The target was a DUF302 domain-containing protein from the PVC group of bacteria, and the sequence used may represent only one domain of it. The binding site ran across a stretch of β-strand and onto the helices and loops beside it.

Target sequence: MLYVRESSNSFGQVCKKLHEAAAENKFGVLGVHDLKDKMQSKGVAFDHECRVFDVCNPGKAKTVLESDMSVSTALPCRISVYEEYGTVKVATLKPTDVLALFQRPDLEPVAREVEDAMVRMIDAACNA

The binder was a nanobody of 119 residues, which started as: QVQLQESGGGLVQSGGSLRLSCAASRNISDFNEMGWYRQAPGNQRELVASIFSDGDTIYVDSVKGRFTISRDIAENTVYLQMNSLNPEDTAVYYCKGGLLGGVAAENYWGKGTQVTVSS

A model of the two together, with the target as the first chain:
């Protein structure tokens, strides 16, 4: 389901470290969506820090899509950094659990490689 | 091979402005992300601002409202407009380009340009 970590690092530091960790794990950052800023810019009151990172390993994405294009509905991978009850958290849907919804057990090894890398990125962002 | 070349750095008084430019050797629309990073002596290189392929931008909190990242695709150039500079902005500023390669994401860096803000 979810892989979730808490961090004692500040929200800004976690976001910085996650951005760096994506590059170190050969993932491109396709977007960073600051949901607080986006809602406030539209006049919607929202005070909670929340940033969603869209990340992609192009080789793994190609492998999955060549096998089943419908998996594009679950791409790119997303990692959310948010504040909740005074704590900074980083979370993602586990690629292995997401892929199970597509009933493609032959793709589980690729999903596990992606998941292992995403866990490394999240851990690096959350560790002191 | 990708080459990025920064320009526009220099010495400026506190409260002043500078505009940095980053010229790329290939079409900048090919990058999933282009950004500016800075490194002060004794510190790690840190993100300042990024612009993504859809034109969306993100800034580190310390520069929000003062700095603006932009790009000119026709000129193959990314800019950083820096206003209301203070001595804490003193650093070497680096341009970064992120590309999705055939099997992995790749990152390219410029050589950097010095920005010095005097009090």
């Amino acid at each position: 389901m979810l892989y979730v970590r808490e961090s004692s690092n500040s929200f800004g530091q976690v976001c910085k470290k996650l951005h760096e960790a994506a590059a170190e794990n050969k993932f491109g950052v396709l977007g960073v969506h600051d949901l607080k800023d986006k809602m406030q810019s539209k006049g919607v009151a929202f005070d909670h820090e929340c940033r969603v990172f869209d990340v992609c390993n192009p080789g793994k994405a190609k492998t999955v899509l060549e096998s089943d294009m419908s998996v594009s509905t679950a791409l790119p991978c997303r990692i959310s950094v948010y504040e909740e009850y005074g704590t900074v958290k980083v979370a993602t849907l586990k690629p292995t659990d997401v892929l199970a919804l597509f009933q493609r057990p032959d793709l589980e090894p690729v999903a596990r490689e992606v998941e292992d890398a995403m866990v490394r990125m999240i851990d690096a962002a959350c560790n002191a | 091979q990708v080459q990025l070349q920064e320009s526009g750095g220099g010495l400026v008084q506190s409260g002043g402005s500078l505009r940095l430019s980053c010229a790329a050797s290939r079409n900048i629309s090919d990058f999933n992300e282009m950004g500016w990073y800075r490194q002060a002596p004794g510190n790690q290189r840190e993100l300042v601002a990024s612009i993504f392929s859809d034109g969306d931008t993100i800034y580190v909190d310390s520069v929000k409202g003062r700095f603006t990242i932009s790009r000119d695709i026709a000129e193959n150039t990314v800019y950083l407009q820096m206003n209301s500079l203070n001595p804490e902005d003193t650093a070497v500023y680096y341009c970064k380009g992120g590309l999705l390669g055939g099997v992995a994401a790749e990152n390219y860096w410029g050589k950097g340009t010095q920005v010095t803000v005097s009090s």

Every effect described here came from comparing predicted interfaces, so both structures and outcomes were computed rather than measured.

In the starting design, Phe52 of the binder's CDR2 lay across the target strand from Val29 to Val32, with Ile58 also resting on Val32. In CDR1, Asn32 hydrogen-bonded to that strand and Glu33 to the target's His19. CDR3 placed Leu100 against the target's Leu30 and Pro58 and made backbone hydrogen bonds to its Lys26 and Gly59. This design was the first lead, and each candidate was made from the current lead and compared with it. All changes were in the binder.

Changing asparagine 32 to arginine and leucine 100 to valine gave a candidate that ranked far lower. Asn32 had bonded to the backbone of the target's Val29 and touched Leu30, which Leu100 also covered along with Pro58. No reliable pose emerged for the candidate. A long, charged arginine may have fitted poorly beside this hydrophobic patch, although the changes were not tested separately.

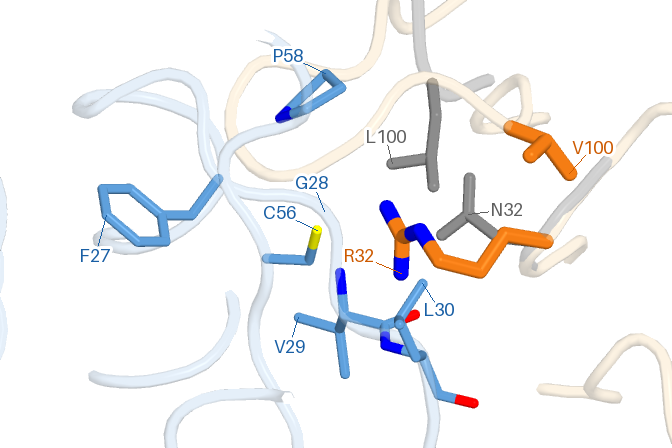
Asparagine 32 to arginine and leucine 100 to valine are overlaid on the earlier pose near target Val29, Leu30 and Pro58, with old side chains gray, new ones orange and target residues blue. Each close-up shows one of several predicted models, with close polar atoms joined by dashes; only those that persist from model to model count as bonds in the text.

With leucine 100 to valine and alanine 105 to methionine, the rank stayed about the same. Val100 still reached the target's Leu30 and Pro58, which suggested that arginine had been the main problem before. Met105 lay against the target's Gly28 and Pro58, giving up alanine's backbone bond to Lys26 and its contact with Phe27. Gains and losses may have cancelled, and the starting design remained the current lead.

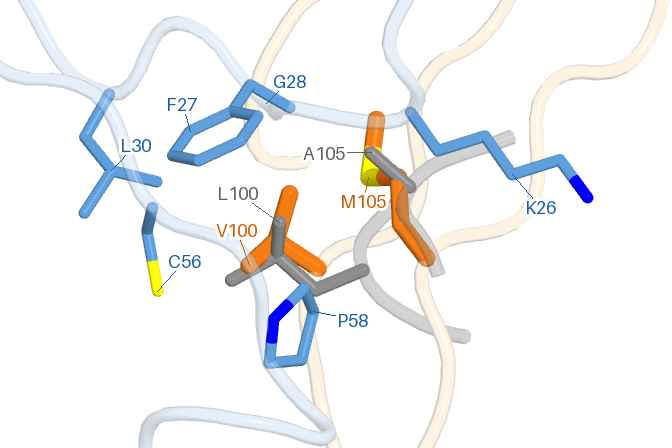
Leucine 100 to valine and alanine 105 to methionine are shown with target Lys26, Phe27, Gly28, Leu30 and Pro58.

A candidate carrying serine 50 to glycine and phenylalanine 52 to threonine ranked far lower. Ser50 had only grazed the target's His19, whereas the Phe52 ring had covered the strand from Val29 to Val32. The new complex could not be placed with confidence. A small, polar threonine probably could not replace that broad hydrophobic surface.

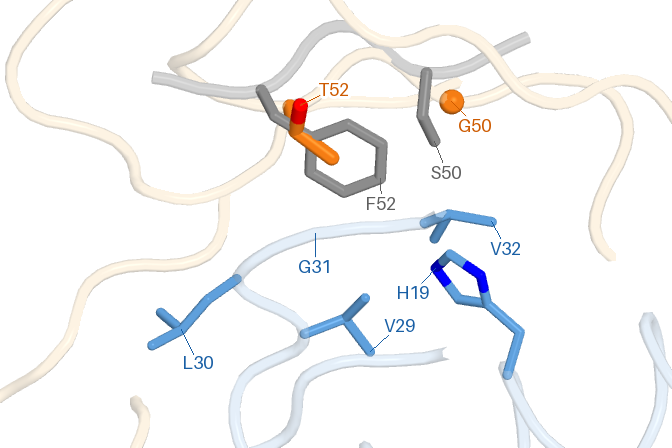
Serine 50 to glycine and phenylalanine 52 to threonine appear beside target His19 and Val29 to Val32.

Glycine 102 to arginine, made together with alanine 105 to glycine, also ranked much lower. Gly102 had brushed the target's Pro58 and Gly59, and Ala105 had held Lys26 and Phe27. With no dependable pose, the cause was uncertain. Arginine added bulk and positive charge, while glycine may have loosened a stretch of backbone that bonded to the target.

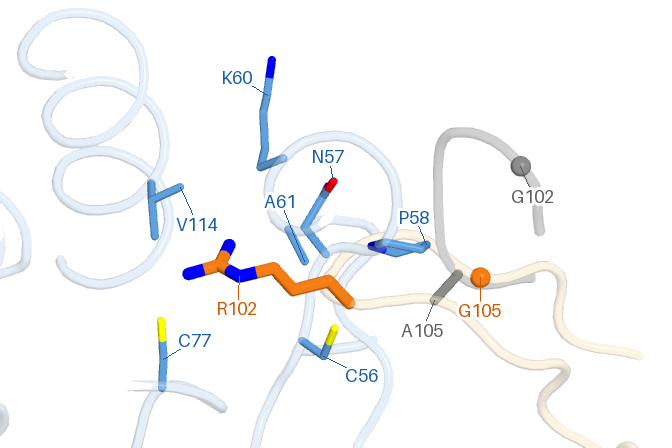
Glycine 102 to arginine and alanine 105 to glycine are overlaid on the earlier pose near target Cys56, Asn57, Pro58 and Lys60.

The next candidate combined glutamate 33 to threonine with alanine 104 to lysine and ranked far below the current lead. Glu33 had hydrogen-bonded to the target's His19, and Ala104 had rested on its Lys26. The new pose was unresolved, but threonine was plausibly too short to reach the histidine, and lysine would have put a positive charge beside another.

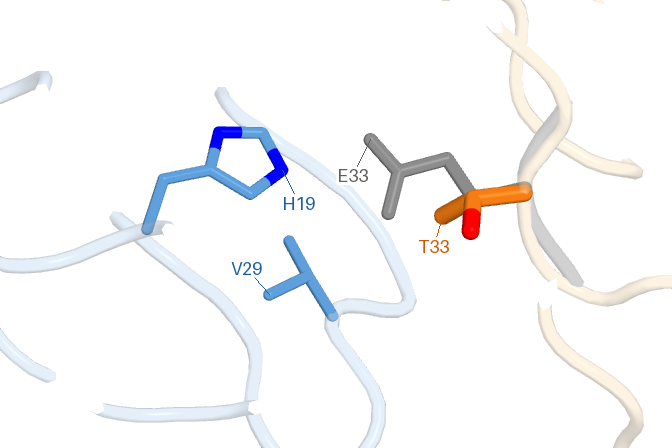
Glutamate 33 to threonine is overlaid on the earlier pose beside target His19 and Val29.

Changing serine 50 to histidine and phenylalanine 52 to lysine sent the rank far lower. No convincing arrangement replaced the old one. Lysine lacked the flat ring that had lain on the target strand, and histidine may have crowded the space that serine had occupied near the target's His19.

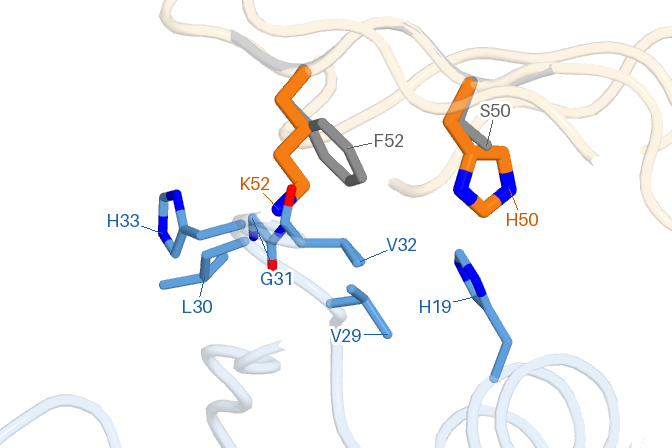
Serine 50 to histidine and phenylalanine 52 to lysine are overlaid on the earlier pose with target His19 and Val29 to His33.

Asparagine 32 to serine with leucine 100 to phenylalanine ranked about level with the current lead. Ser32 lost the bond to the target's Val29 backbone and scarcely reached Leu30. Phe100 kept the contacts with the target's Leu30 and Pro58 and extended to Cys56. The larger ring may have made up for what serine lost, and neither change was kept.

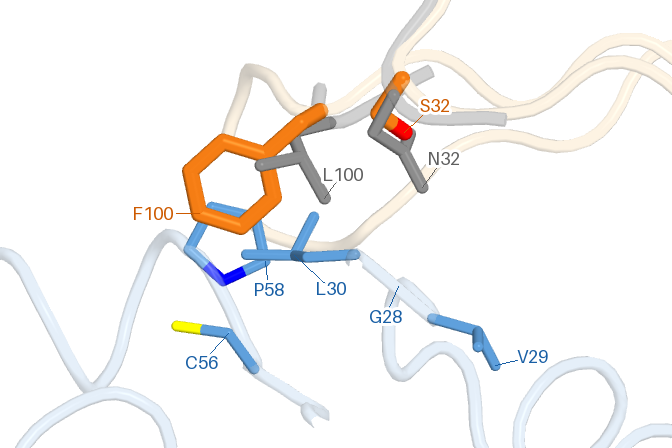
Asparagine 32 to serine and leucine 100 to phenylalanine are shown with target Val29, Leu30, Cys56 and Pro58.

The candidate with valine 103 to tryptophan and alanine 104 to glutamine ranked higher. Trp103 preserved the backbone bond to the target's Gly59 and also settled against that residue, whose lack of a side chain leaves room for a ring. Gln104 stayed on the target's Lys26 and added a hydrogen bond to Asn57. In the framework, Glu46 gained a salt bridge to the target's Lys16 and Leu47 engaged Glu20, while Lys64 lost its bridge to Asp34. Similar framework shifts had occurred in both level candidates, so the CDR3 contacts were the likelier explanation. This became the current lead.

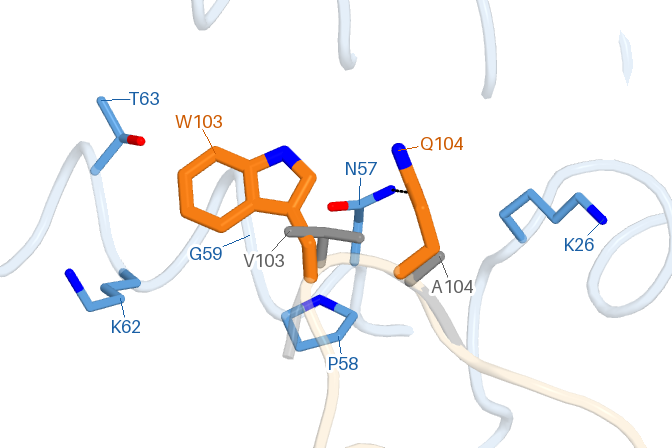
Valine 103 to tryptophan and alanine 104 to glutamine appear with target Lys26, Asn57 and Gly59.

Changing asparagine 32 to histidine and aspartate 54 to asparagine moved the rank higher again. His32 exchanged the hydrogen bond to the target's Val29 for contact with Gly28, while remaining against Leu30. Its ring may have suited the flat surface over the glycine. Position 54 made no lasting contact before or after, although removing its charge could have mattered. Both changes were carried forward.

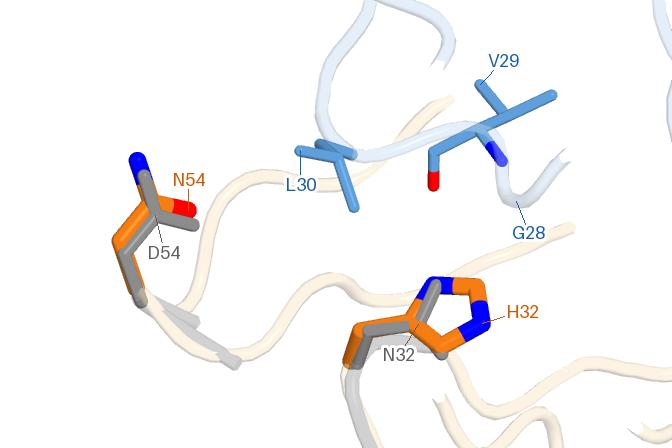
Asparagine 32 to histidine and aspartate 54 to asparagine are shown with target Gly28, Val29 and Leu30.

Serine 50 to alanine, paired with glycine 102 to glutamate, ranked higher and became the current lead. Ala50 only skimmed the target's His19, as serine had, and Glu102 lightly touched Pro58 and Gly59 where glycine had brushed Pro58. The binder's Trp103 lost its packing against Gly59 but kept the backbone bond. These contacts did not explain the improvement.

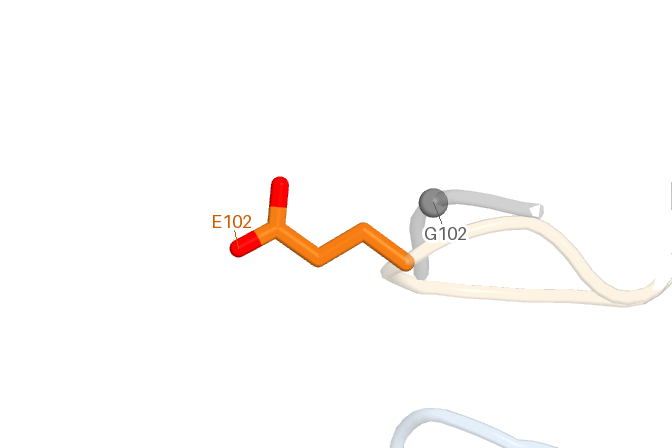
Glycine 102 to glutamate is shown with no target residue near enough to draw.

A candidate with phenylalanine 52 to tyrosine and isoleucine 58 to leucine ranked lower. Tyr52 gained a hydrogen bond to the target's His19, as did the binder's Tyr37, but it lost Leu30. Leu58 stayed on the target's His19 and moved from Val32 to Cys15 and Arg51. The new polar bonds apparently did not repay the altered packing along the strand.

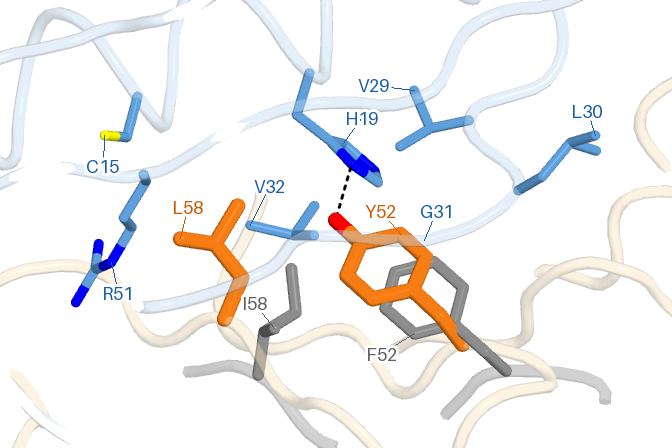
Phenylalanine 52 to tyrosine and isoleucine 58 to leucine appear with target Cys15, His19, Leu30, Val32 and Arg51.

When phenylalanine 52 to tyrosine was combined with aspartate 56 to serine, the candidate ranked far lower. Tyr52 kept all of phenylalanine's contacts and bonded to the target's His19. Ser56 bonded to the target's Val32 backbone, where aspartate had had no stable partner. However, the binder's Ile58 left His19 and Val32 for the target's Cys15 and Phe53. Both tyrosine candidates thus lost the contact between position 58 and Val32, hinting that the added hydroxyl disturbed the neighbouring packing.

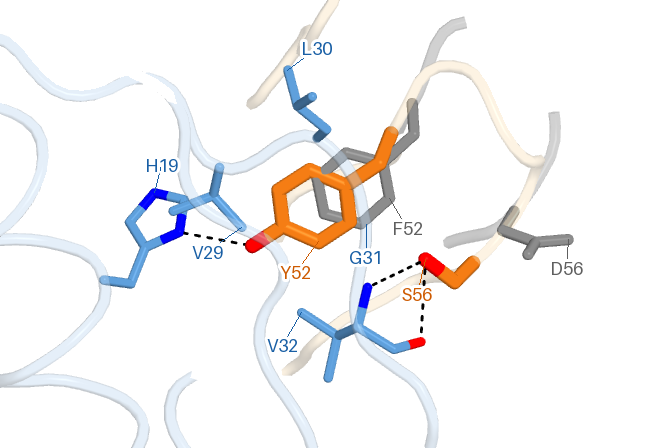
Phenylalanine 52 to tyrosine and aspartate 56 to serine are shown with target His19 and Val29 to Val32.

Reverting histidine 32 to asparagine while changing isoleucine 58 to leucine ranked much lower. Asn32 recovered its bond to the target's Val29 but lost Gly28, and Leu58 touched His19 without reaching Val32. The binder's Leu47 also let go of the target's Glu20. New contacts from the binder's Ser53 and Asp56, including a salt bridge to the target's Lys38, seemingly did not compensate.

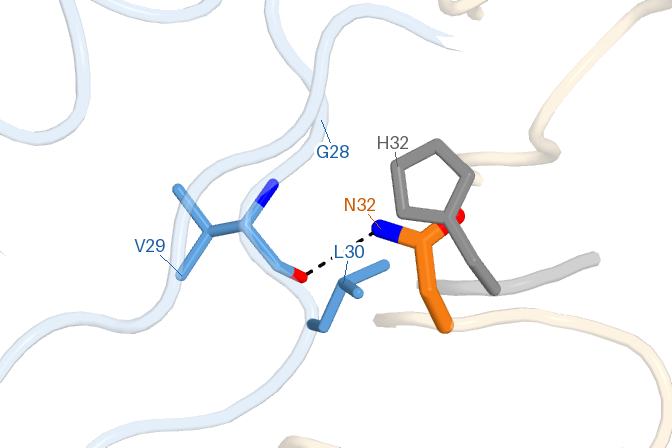
Histidine 32 to asparagine is shown beside target Gly28, Val29 and Leu30.

Leucine 100 to arginine with glycine 101 to serine ranked far below the current lead. Leu100 had covered the target's Leu30 and Pro58, with Gly101 just brushing the proline, and the candidate had no trustworthy pose. Valine and phenylalanine had each been accommodated at position 100, so a charge on this nonpolar patch was a likely cause, though the loop may also have needed its glycine.

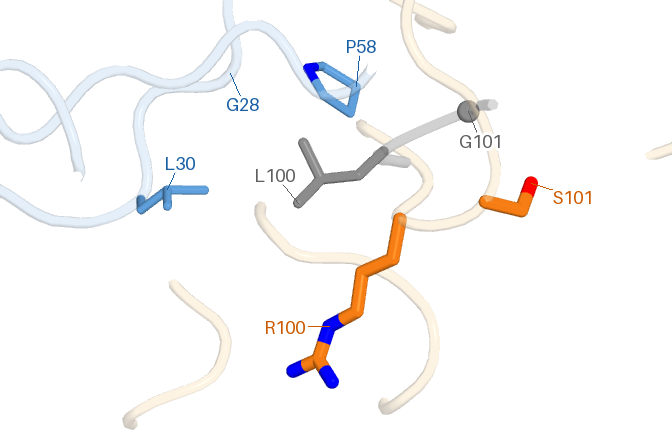
Leucine 100 to arginine and glycine 101 to serine are overlaid on the earlier pose near target Gly28, Leu30 and Pro58.

The pairing of alanine 50 to glutamine and leucine 100 to valine ranked far lower. Its pose was too uncertain to show what became of the contacts with the target's His19, Leu30 and Pro58. Because Val100 had been tolerated in one earlier candidate, suspicion fell on glutamine, which may have been too large for the space beside His19.

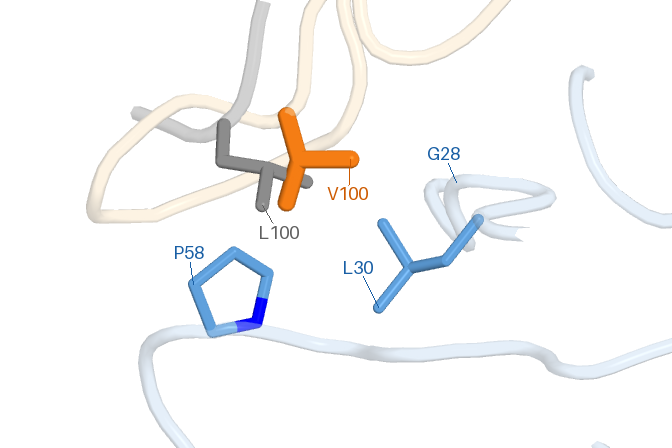
Leucine 100 to valine is shown with target Gly28, Leu30 and Pro58.

With glutamate 102 to arginine and alanine 105 to tryptophan, the rank was much lower. Arg102 remained at the margin, grazing only the target's Gly59. Trp105 spread over the target's Phe27, Gly28 and Leu30 but lost alanine's backbone bond and packing with Lys26. The binder's His32 also lost Gly28, suggesting that the two rings competed for one surface. The charge reversal may have contributed as well.

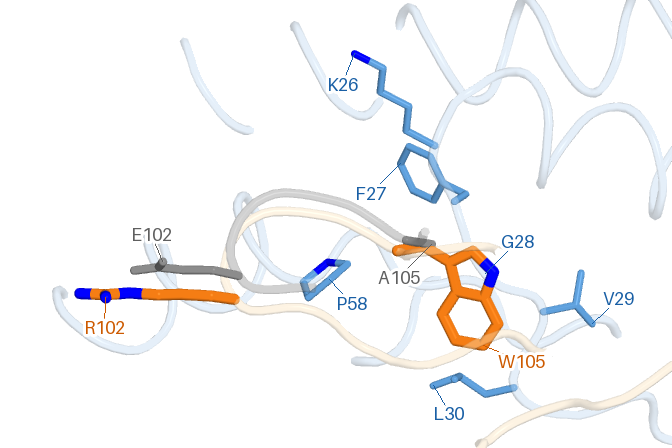
Glutamate 102 to arginine and alanine 105 to tryptophan appear with target Lys26 to Leu30 and Pro58.

Changing alanine 50 to isoleucine and glutamine 104 to leucine produced a candidate that ranked far lower. Ala50 had sat near the target's His19 and Gln104 against Lys26, and no reliable pose was found for their replacements. Branched isoleucine may have overfilled its space, while leucine removed a polar group from beside a charged residue.

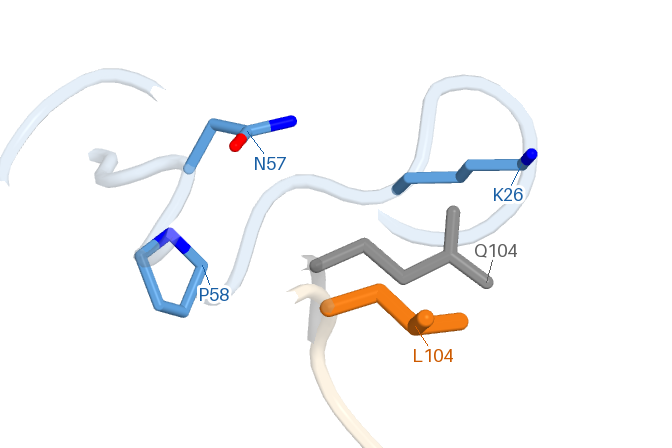
Glutamine 104 to leucine is shown with target Lys26, Asn57 and Pro58.

The best design overall was the lead that carried His32, Ala50, Asn54, Glu102, Trp103 and Gln104. It ranked far higher than the start, and its interface was predicted with confidence.

Final sequence: QVQLQESGGGLVQSGGSLRLSCAASRNISDFHEMGWYRQAPGNQRELVAAIFSNGDTIYVDSVKGRFTISRDIAENTVYLQMNSLNPEDTAVYYCKGGLLGEWQAENYWGKGTQVTVSS

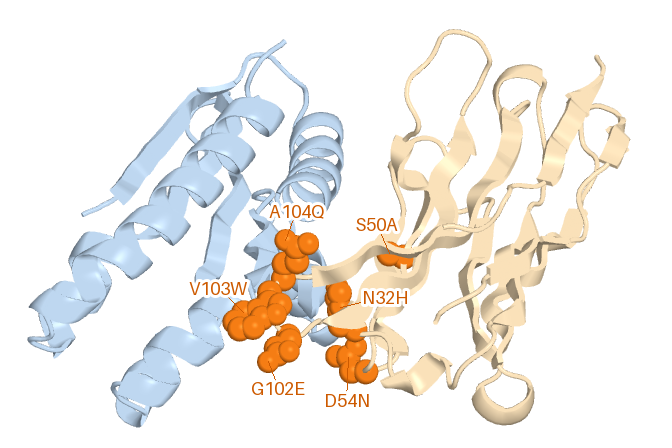
The whole final complex is shown with the target pale blue, the binder pale orange and the side chains that differ from the start as orange spheres.

The predictions favored a binder that covered the target's strand from Gly28 to Val32 with rings and nonpolar side chains. Phe52 lay at the centre, Ile58 bridged the target's His19 and Val32, His32 covered Gly28 and Leu30, and a hydrophobic residue at position 100 spanned Leu30 and Pro58. Polar contacts surrounded this core, from Glu33 to the target's His19, Glu46 to Lys16, Leu47 to Glu20 and Asn107 to Ala23. CDR3 did best with Trp103 and Gln104 together, and with the backbones of Trp103 and a small Ala105 bonded to the target's Gly59 and Lys26, respectively.

The predictions disfavored candidates with a large residue at binder position 50, any tested replacement of Phe52, leucine at 58, or a positive charge at 32, 100, 102 or 104. Because the changes came in pairs, these preferences remained inferences. Added hydrogen bonds did not rescue candidates in which position 58 had lost its packing against the target's Val32.